# Swapping side chains on a minibinder for a Blautia protein

Our target was a nucleotidyltransferase family protein from Blautia.

Target sequence: MKTGLIMLAAGNSRRFGSNKLLHEIEGKPMYLHVLEQLLKVQKQTENCKLAVVTQYPEIKKTAERYGAEVYLNPAPERGIASSLVMGLEASKETDCCLFAVADQPWLKAETVLKLLDIYRNSEKGIAAVKKNDMIGNPCVFSSRYYPELLHLTGDKGGKKILKQHPEDVVFCEVTEAKELLDVDVPF

Starting minibinder: QRRLSAEEKEELYVEFLRELARHYLRRFGVKEAYIVRGRDEDDDDDSDFYGFSPAELGDADFESFRRLYRLFMQADEETIRRLLRAARSL

In silico complex, binder last:
Amino acid sequence: MKTGLIMLAAGNSRRFGSNKLLHEIEGKPMYLHVLEQLLKVQKQTENCKLAVVTQYPEIKKTAERYGAEVYLNPAPERGIASSLVMGLEASKETDCCLFAVADQPWLKAETVLKLLDIYRNSEKGIAAVKKNDMIGNPCVFSSRYYPELLHLTGDKGGKKILKQHPEDVVFCEVTEAKELLDVDVPF
Amino acid sequence: QRRLSAEEKEELYVEFLRELARHYLRRFGVKEAYIVRGRDEDDDDDSDFYGFSPAELGDADFESFRRLYRLFMQADEETIRRLLRAARSL
């Protein structure tokens, strides 16, 4: 089974006033927390590729140095779907893909590996993490969902597809809700 | 008078949290905090609630922020404006 990891690192940071993904959290840029966890997942997963979608040259340079395939989205203001579609276009040869976001600095590689294991041991086409009733990223999609994912537009992400197919979803419960949190504004 | 949209209420909520976080940092000597966002199954948007995160944050704190978010989003404009004034005077 060929697995595509897709890190979405192209969002705008209106409340932040600058590129939040470069802001240091615990001495490390926000995006780099997530990138490092996904690199650990890639190393521990057979037939696994990692793609990074970003508008930021600084993130591109670092991600390429770590051996990730990087795809520039010059117009991320078109919405979340444009970055998702770009990453998926680059990963069409995979049997499943996982979407992660770069503003979740507390996400752990162990959680991502558990999510992939749960997905592979199920007959479901979609897997997502949750804590109680809070569903979050990352999410895994079977290649049978790629046509629907590729037709997403605007500010729609993979959660739209998940909601349209509740009977085909399996969940991975996380231990700490902190793993699902997106950083929005520093102080 | 015009009702606040959900987006307008959310921006006021984030401002409210910023004021609480500033007070928290000052009062307890915390040097770093972040406005954070959780996802809620009952909301179709990816922005289901906000809170702030000091160095260590437990699950109980997130439930309090989820409840606060829901109450704030259900409140009328007068109540929201009063909450903002109170937070700014801390």
């Amino acid at each position: 089974m060929k697995t595509g990891l897709i890190m979405l690192a192209a969002g705008n940071s209106r409340r932040f006033g600058s590129n939040k993904l470069l802001h240091e959290i615990e001495g490390k840029p926000m995006y780099l927390h997530v990138l490092e966890q996904l690199l650990k997942v890639q190393k521990q997963t057979e037939n696994c590729k990692l793609a990074v979608v970003t508008q930021y040259p600084e993130i591109k340079k670092t991600a390429e140095r770590y051996g990730a395939e990087v795809y520039l989205n010059p117009a991320p203001e078109r919405g979340i779907a444009s970055s998702l579609v770009m990453g998926l276009e680059a990963s069409k040869e995979t049997d499943c893909c996982l979407f992660a976001v770069a503003d979740q600095p507390w996400l752990k590689a162990e959680t991502v590996l558990k999510l992939l294991d749960i997905y592979r041991n199920s007959e479901k086409g979609i897997a997502a993490v949750k804590k109680n009733d809070m569903i979050g990223n990352p999410c895994v999609f079977s290649s049978r969902y790629y046509p629907e994912l590729l037709h997403l537009t605007g500010d729609k992400g993979g959660k739209k597809i998940l909601k349209q197919h509740p009977e085909d979803v399996v969940f991975c419960e996380v231990t700490e809700a902190k793993e699902l949190l997106d950083v929005d504004v520093p102080f | 008078q015009r009702r606040l949209s959900a987006e307008e209420k959310e921006e006021l909520y984030v401002e409210f949290l910023r004021e609480l976080a500033r007070h928290y940092l000052r009062r307890f000597g915390v040097k770093e905090a972040y406005i954070v966002r959780g996802r809620d199954e009952d909301d179709d948007d990816d922005s289901d609630f906000y809170g702030f995160s000091p160095a260590e944050l437990g699950d109980a704190d997130f439930e309090s922020f989820r409840r606060l978010y829901r109450l704030f989003m259900q409140a009328d404009e007068e109540t929201i404006r009063r909450l903002l004034r109170a937070a700014r005077s801390l």

Every structure here, and every gain, loss or tie, was computed rather than measured.

## 1. Arg37, Arg39 and Asp59

We began with three swaps in the binder: lysine in place of Arg37, threonine in place of Arg39 and glutamate in place of Asp59. In their presence, predicted binding appeared essentially unaffected.

On the first strand, Lys37 kept the backbone hydrogen bond to target Asp182, but the salt bridges to target Asp182 and Lys131 disappeared. Perhaps they mattered little, or Thr39 compensated by resting against target Lys159. The starting sequence remained our working design.

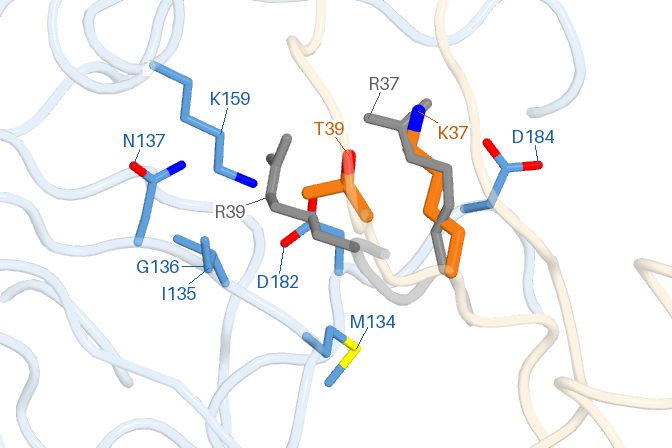
Threonine in place of Arg39 and lysine in place of Arg37, near target Lys159 and Asp182, with old side chains gray, new ones orange and target residues blue. Here and below, any dashes link polar atoms that lie close in one sampled model; only those that persist from model to model count as bonds in the text.

## 2. Arg39 and Leu57

Once proline in place of Arg39 and isoleucine in place of Leu57 were in the binder's loops, predicted affinity was higher.

Position 39 gave up its salt bridge with target Asp182 and nestled against target Met134, Ile135, Gly136 and Leu180. A compact, nonpolar ring plausibly suited that largely hydrophobic patch. Ile57 also reached target Lys178, where leucine had made no lasting contact, so either swap could have helped. We carried both forward.

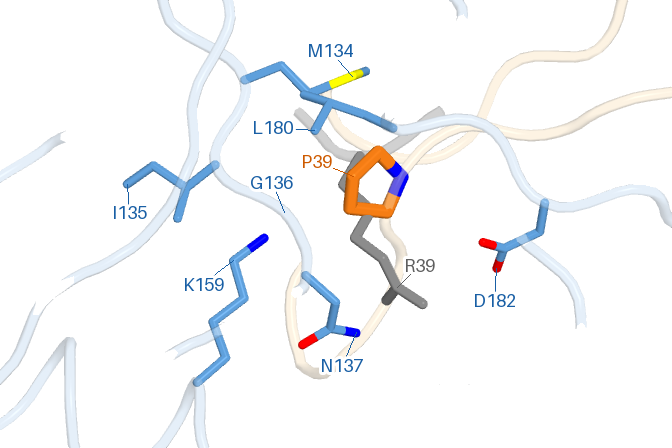
Proline in place of Arg39, with target Met134, Ile135, Gly136, Leu180 and Asp182.

## 3. Glu7 and Arg37

The mutant with aspartate in place of Glu7 and phenylalanine in place of Arg37 was expected to bind less avidly than the working design.

On the first helix, the shorter Asp7 lost the salt bridge to target Arg14. Phe37 preserved the backbone bond, but laid an uncharged ring against target Asp182 and Asp184, acids that probably preferred arginine. Neither swap was kept.

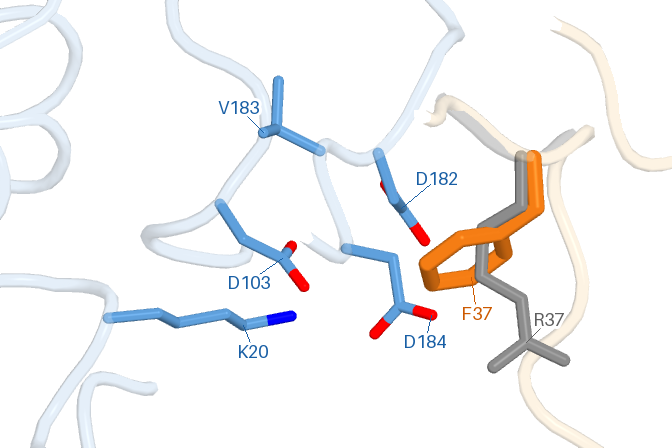
Phenylalanine in place of Arg37, with target Asp182, Val183 and Asp184.

## 4. Asp40, Glu41 and Phe62

Taken together, glycine in place of Asp40, proline in place of Glu41 and isoleucine in place of Phe62 appeared to favor binding in the model.

Consider the charges first. Binder Asp40 had sat near target Asp182, so removing it may have eased repulsion. The loop's backbone now hydrogen-bonded to target Lys159 and Lys163. On the second helix, Ile62 retained the packing against target Ala177 and Leu181 and added Lys178. All three swaps entered the working design, their separate contributions unknown.

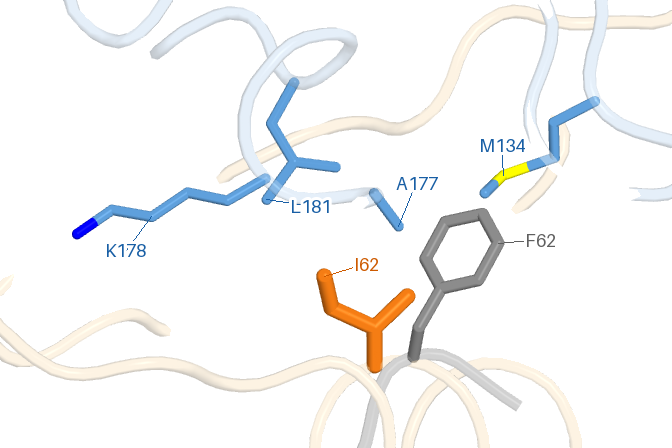
Isoleucine in place of Phe62, with target Met134, Ala177, Lys178 and Leu181.

## 5. His23 and Ala33

With leucine in place of His23 and valine in place of Ala33, modelled binding appeared much the same.

Position 23, on the first helix, stayed clear of the target. The first strand lost backbone bonds to target Phe187 and Val185, while new contacts, including binder Arg22 against target Phe187, may have offset the loss. We kept the working design.

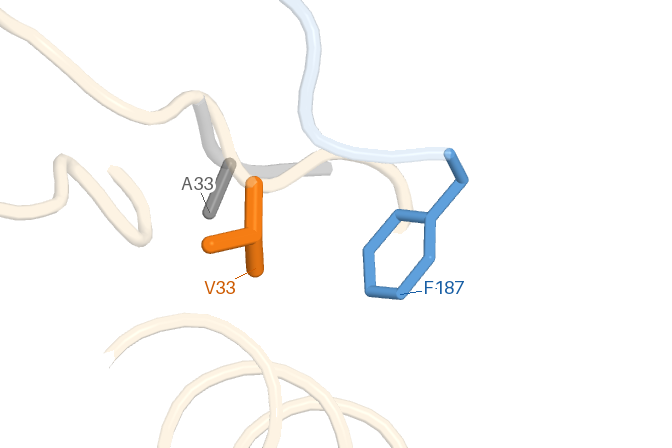
Valine in place of Ala33, beside target Phe187.

## 6. Arg22, Asp43 and Asp48

Next came alanine in place of Arg22, proline in place of Asp43 and isoleucine in place of Asp48. Once they were in, computed affinity was about unchanged.

Arg22 had no stable partner in the working design, and the loop aspartates only grazed the target, so there was probably little to lose. These swaps were set aside.

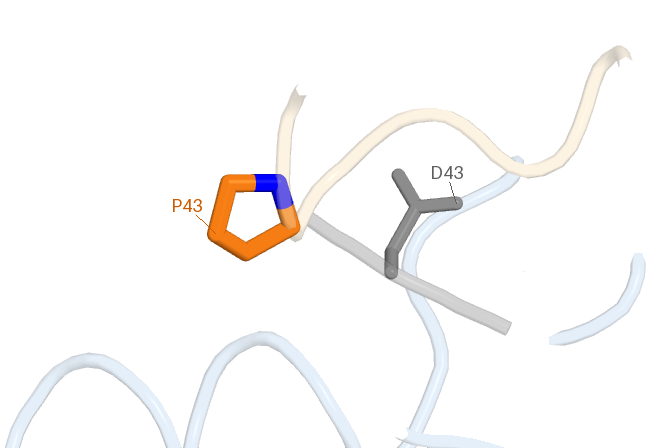
Proline in place of Asp43, with the old binder overlaid on the new pose and no target residue near enough to draw.

## 7. Glu19 and Tyr50

The mutant carrying leucine in place of Glu19 and valine in place of Tyr50 was predicted to bind about as the working design did.

Position 19, on the first helix, lay outside the interface. On the second strand, valine lost tyrosine's hydrogen bond to target Arg15 and its packing against Arg15 and Asp184. Binder Arg37, however, gained a salt bridge to target Asp184, possibly making up the difference. Neither swap went forward.

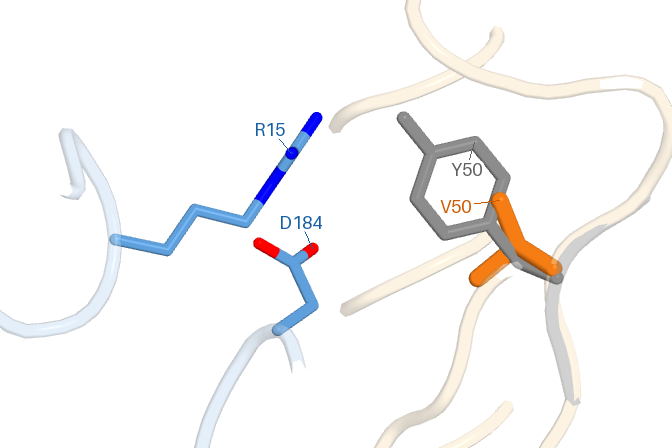
Valine in place of Tyr50, with target Arg15 and Asp184.

## 8. Ala33 and Arg66

As a pair, phenylalanine in place of Ala33 and phenylalanine in place of Arg66 were predicted to disfavor binding.

Phe33 still leaned on target Phe187 but lost the backbone bond, as valine had, suggesting that bulk here disturbed strand pairing. On the second helix, Phe66 lost arginine's salt bridge to target Asp133 and its contact with Met134. Either change might have been costly, and both were dropped.

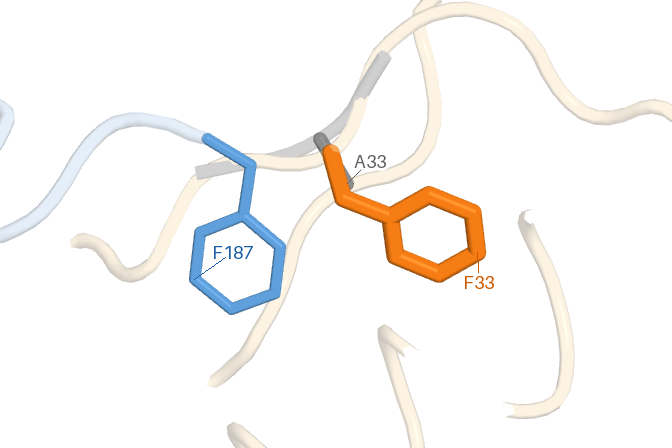
Phenylalanine in place of Ala33, beside target Phe187.

## 9. Arg37, Phe49 and Arg66

We then had leucine in place of Arg37, asparagine in place of Phe49 and leucine in place of Arg66. In their presence, predicted binding appeared greatly diminished.

The leucines still touched the target but could not replace the salt bridges to its Asp182 and Asp133. On the second strand, small, polar Asn49 let go of target Met134 and Leu181. Losing charge pairing and hydrophobic packing together likely explained the drop. The working design stood.

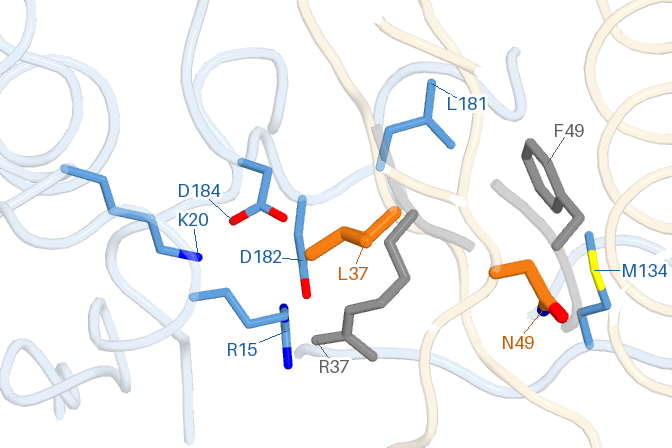
Leucine in place of Arg37 and asparagine in place of Phe49, with target Met134, Leu181, Asp182 and Asp184.

## 10. Arg22 and Leu68

Once alanine in place of Arg22 and alanine in place of Leu68 were in the sequence, expected affinity was higher.

Neither helical position held a steady target contact, before or after, so the effect was presumably indirect. Elsewhere, binder Arg18 gained a hydrogen bond to the backbone of target Arg15, and binder Ile62 reached target Met134. Ala22 had appeared in a neutral trial, but with different companions, so we could not separate the two alanines. Both joined the working design.

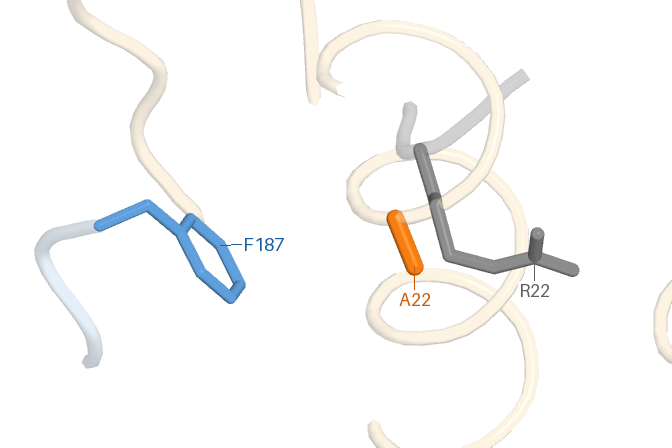
Alanine in place of Arg22, with target Phe187.

## 11. Glu15, Glu19 and His23

The mutant with isoleucine in place of Glu15, leucine in place of Glu19 and leucine in place of His23 was expected to bind far less avidly than the working design.

None of these first-helix positions engaged the target. Yet along that helix, Glu11 lost its salt bridge to target Arg14, and Arg18 its bond to target Arg15. Making so much of the helix greasy may have altered how it sat. We kept none of them.

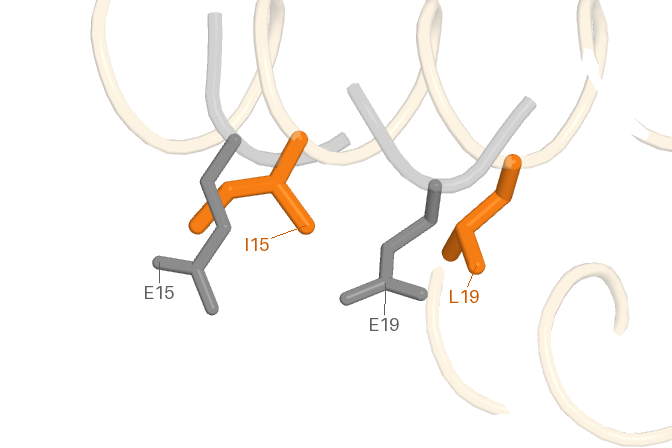
Isoleucine in place of Glu15 and leucine in place of Glu19, with no target residue within drawing range.

## 12. Glu15 and Glu77

Taken together, isoleucine in place of Glu15 and alanine in place of Glu77 appeared to disfavor binding in the model.

Position 77, on the third helix, also lacked a target partner. Binder Leu25 slipped off target Phe187, and binder Arg37 approached the similarly charged target Lys20, but the contacts offered no direct explanation. The working design stayed.

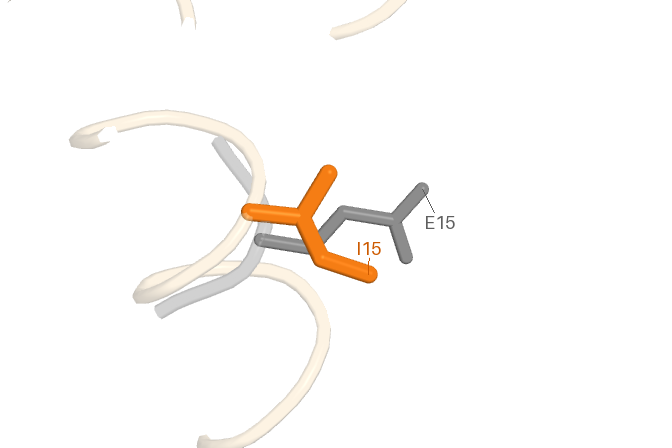
Isoleucine in place of Glu15, with no target residue close enough to show.

## 13. Glu10, Asp59 and Glu63

With aspartate in place of Glu10, serine in place of Asp59 and lysine in place of Glu63, computed binding appeared sharply diminished.

On the first helix, Asp10 actually gained salt bridges to target Arg14 and Arg15. But on the second, Ser59 traded a salt bridge to target Lys131 and a bond to the Ala177 backbone for a hydrogen bond to Asn132. Those same contacts had vanished without net cost in the first trial, so the charge reversal at binder position 63, which had brushed target Met134, may also have mattered. All three were discarded.

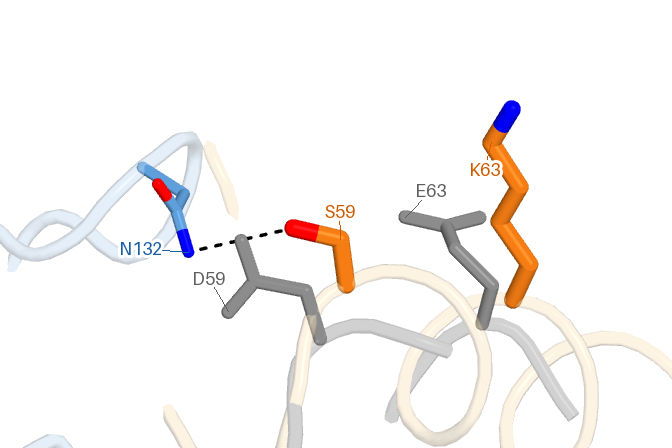
Serine in place of Asp59 and lysine in place of Glu63, with target Asn132 and the old binder overlaid on the new pose.

## 14. Glu19 and Asp43

Once leucine in place of Glu19 and proline in place of Asp43 were in, predicted affinity was essentially unchanged.

Leu19 stayed off the target, and Pro43 merely skimmed target Lys163. That fitted their earlier appearances in neutral trials, and we left the working design alone.

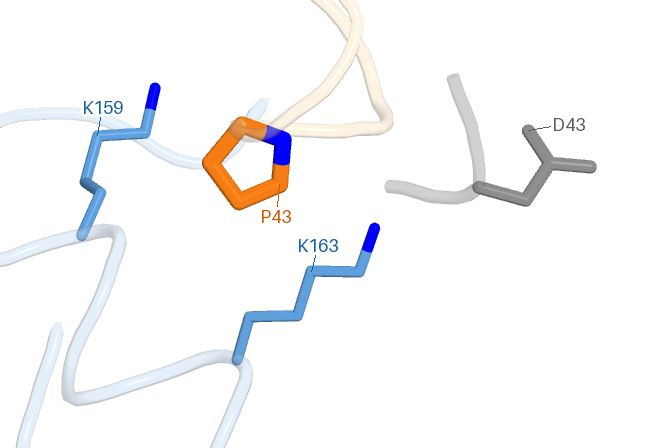
Proline in place of Asp43, with target Lys159 and Lys163 and the old binder superimposed on the new pose.

## 15. Ile35, Pro39 and Tyr50

The mutant with phenylalanine in place of Ile35, valine in place of Pro39 and aspartate in place of Tyr50 was predicted to bind much less avidly than the working design.

In the first strand, bulky Phe35 reached target Phe16 but lost the backbone bond to Val185. Val39 surrendered proline's contacts with target Met134, Gly136 and Leu180. Asp50 scarcely reached target Arg15, and put an acid where tyrosine had lain against target Asp184. Several parts of the interface thus seemed to suffer at once, and nothing was retained.

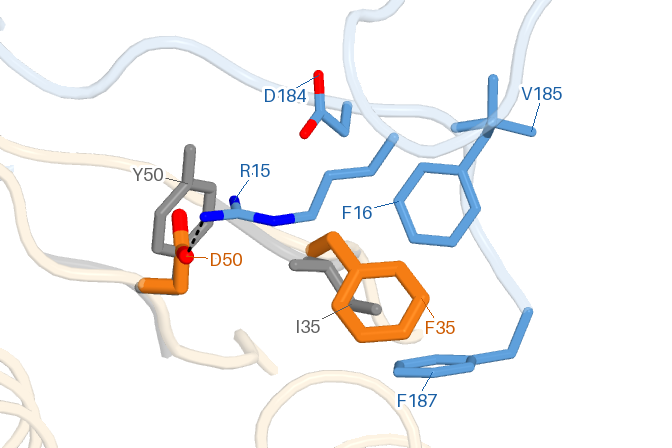
Phenylalanine in place of Ile35 and aspartate in place of Tyr50, with target Arg15, Phe16, Asp184, Val185 and Phe187.

## 16. Glu15 and Asp43

In combination, isoleucine in place of Glu15 and proline in place of Asp43 were computed to disfavor binding strongly.

Neither made much contact, yet binder Arg18, Pro39 and Phe49 lost interactions with target Arg15, Leu180 and Met134, respectively. Recall that Pro43 had been tolerated alongside Leu19, whereas every design containing Ile15 fell back. That implicated Ile15, although it was never tried alone and its mechanism remained unclear. Both swaps were dropped.

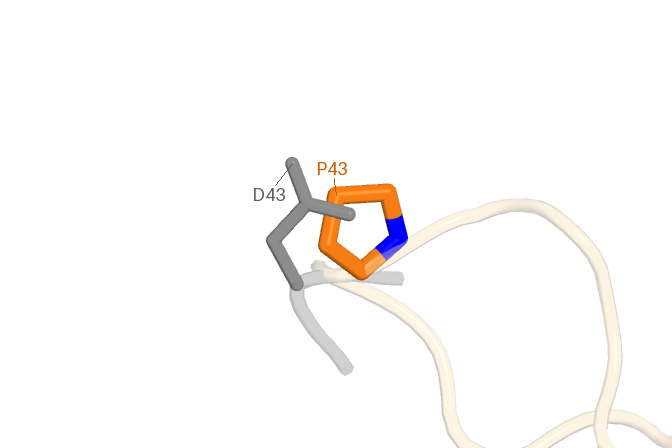
Proline in place of Asp43, with no target residue near enough to appear.

## What the predictions favored

The best design came from trial 10 and was predicted to bind far better than the start, with a confidently modelled interface. It carried Ala22, Pro39, Gly40, Pro41, Ile57, Ile62 and Ala68.

Final sequence: QRRLSAEEKEELYVEFLRELAAHYLRRFGVKEAYIVRGPGPDDDDDSDFYGFSPAEIGDADIESFRRAYRLFMQADEETIRRLLRAARSL

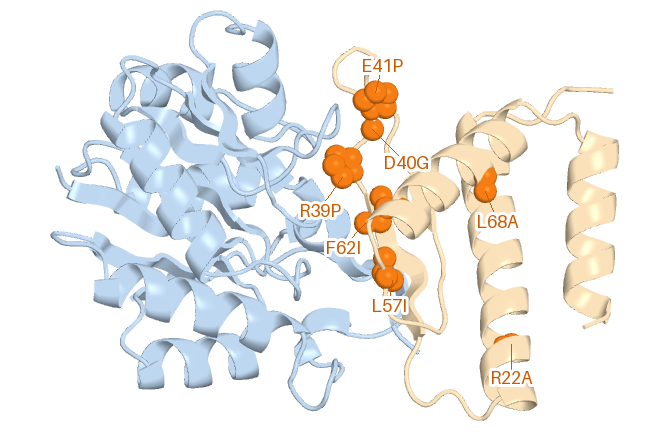
The whole final complex, with the target pale blue, the binder pale orange and side chains that differ from the start as orange spheres.

So what did this target want? The predictions favored a binder strand, through Ala33, Ile35 and Arg37, pairing backbone to backbone along target Asp182 to Phe187, with binder Tyr34 and Val36 packed against target Trp106. Alanine at 33 and isoleucine at 35 preserved that pairing better than larger residues.

Around the strand, they favored nonpolar side chains, Pro39, Phe49 and Ile62, on the patch formed by target Met134, Leu180 and Leu181. Complementary charges completed the interface: binder Glu11 with target Arg14 and Arg15, binder Asp59 with target Lys131, and binder Arg66 with target Asp133.

Because swaps always came in groups, the cautions remained inferences. The predictions argued against hydrophobic replacements for binder Arg37 or Arg66, a small polar residue at 49, an acid at 40 near target Asp182, and isoleucine in place of Glu15, even though that position held no steady contact with the target.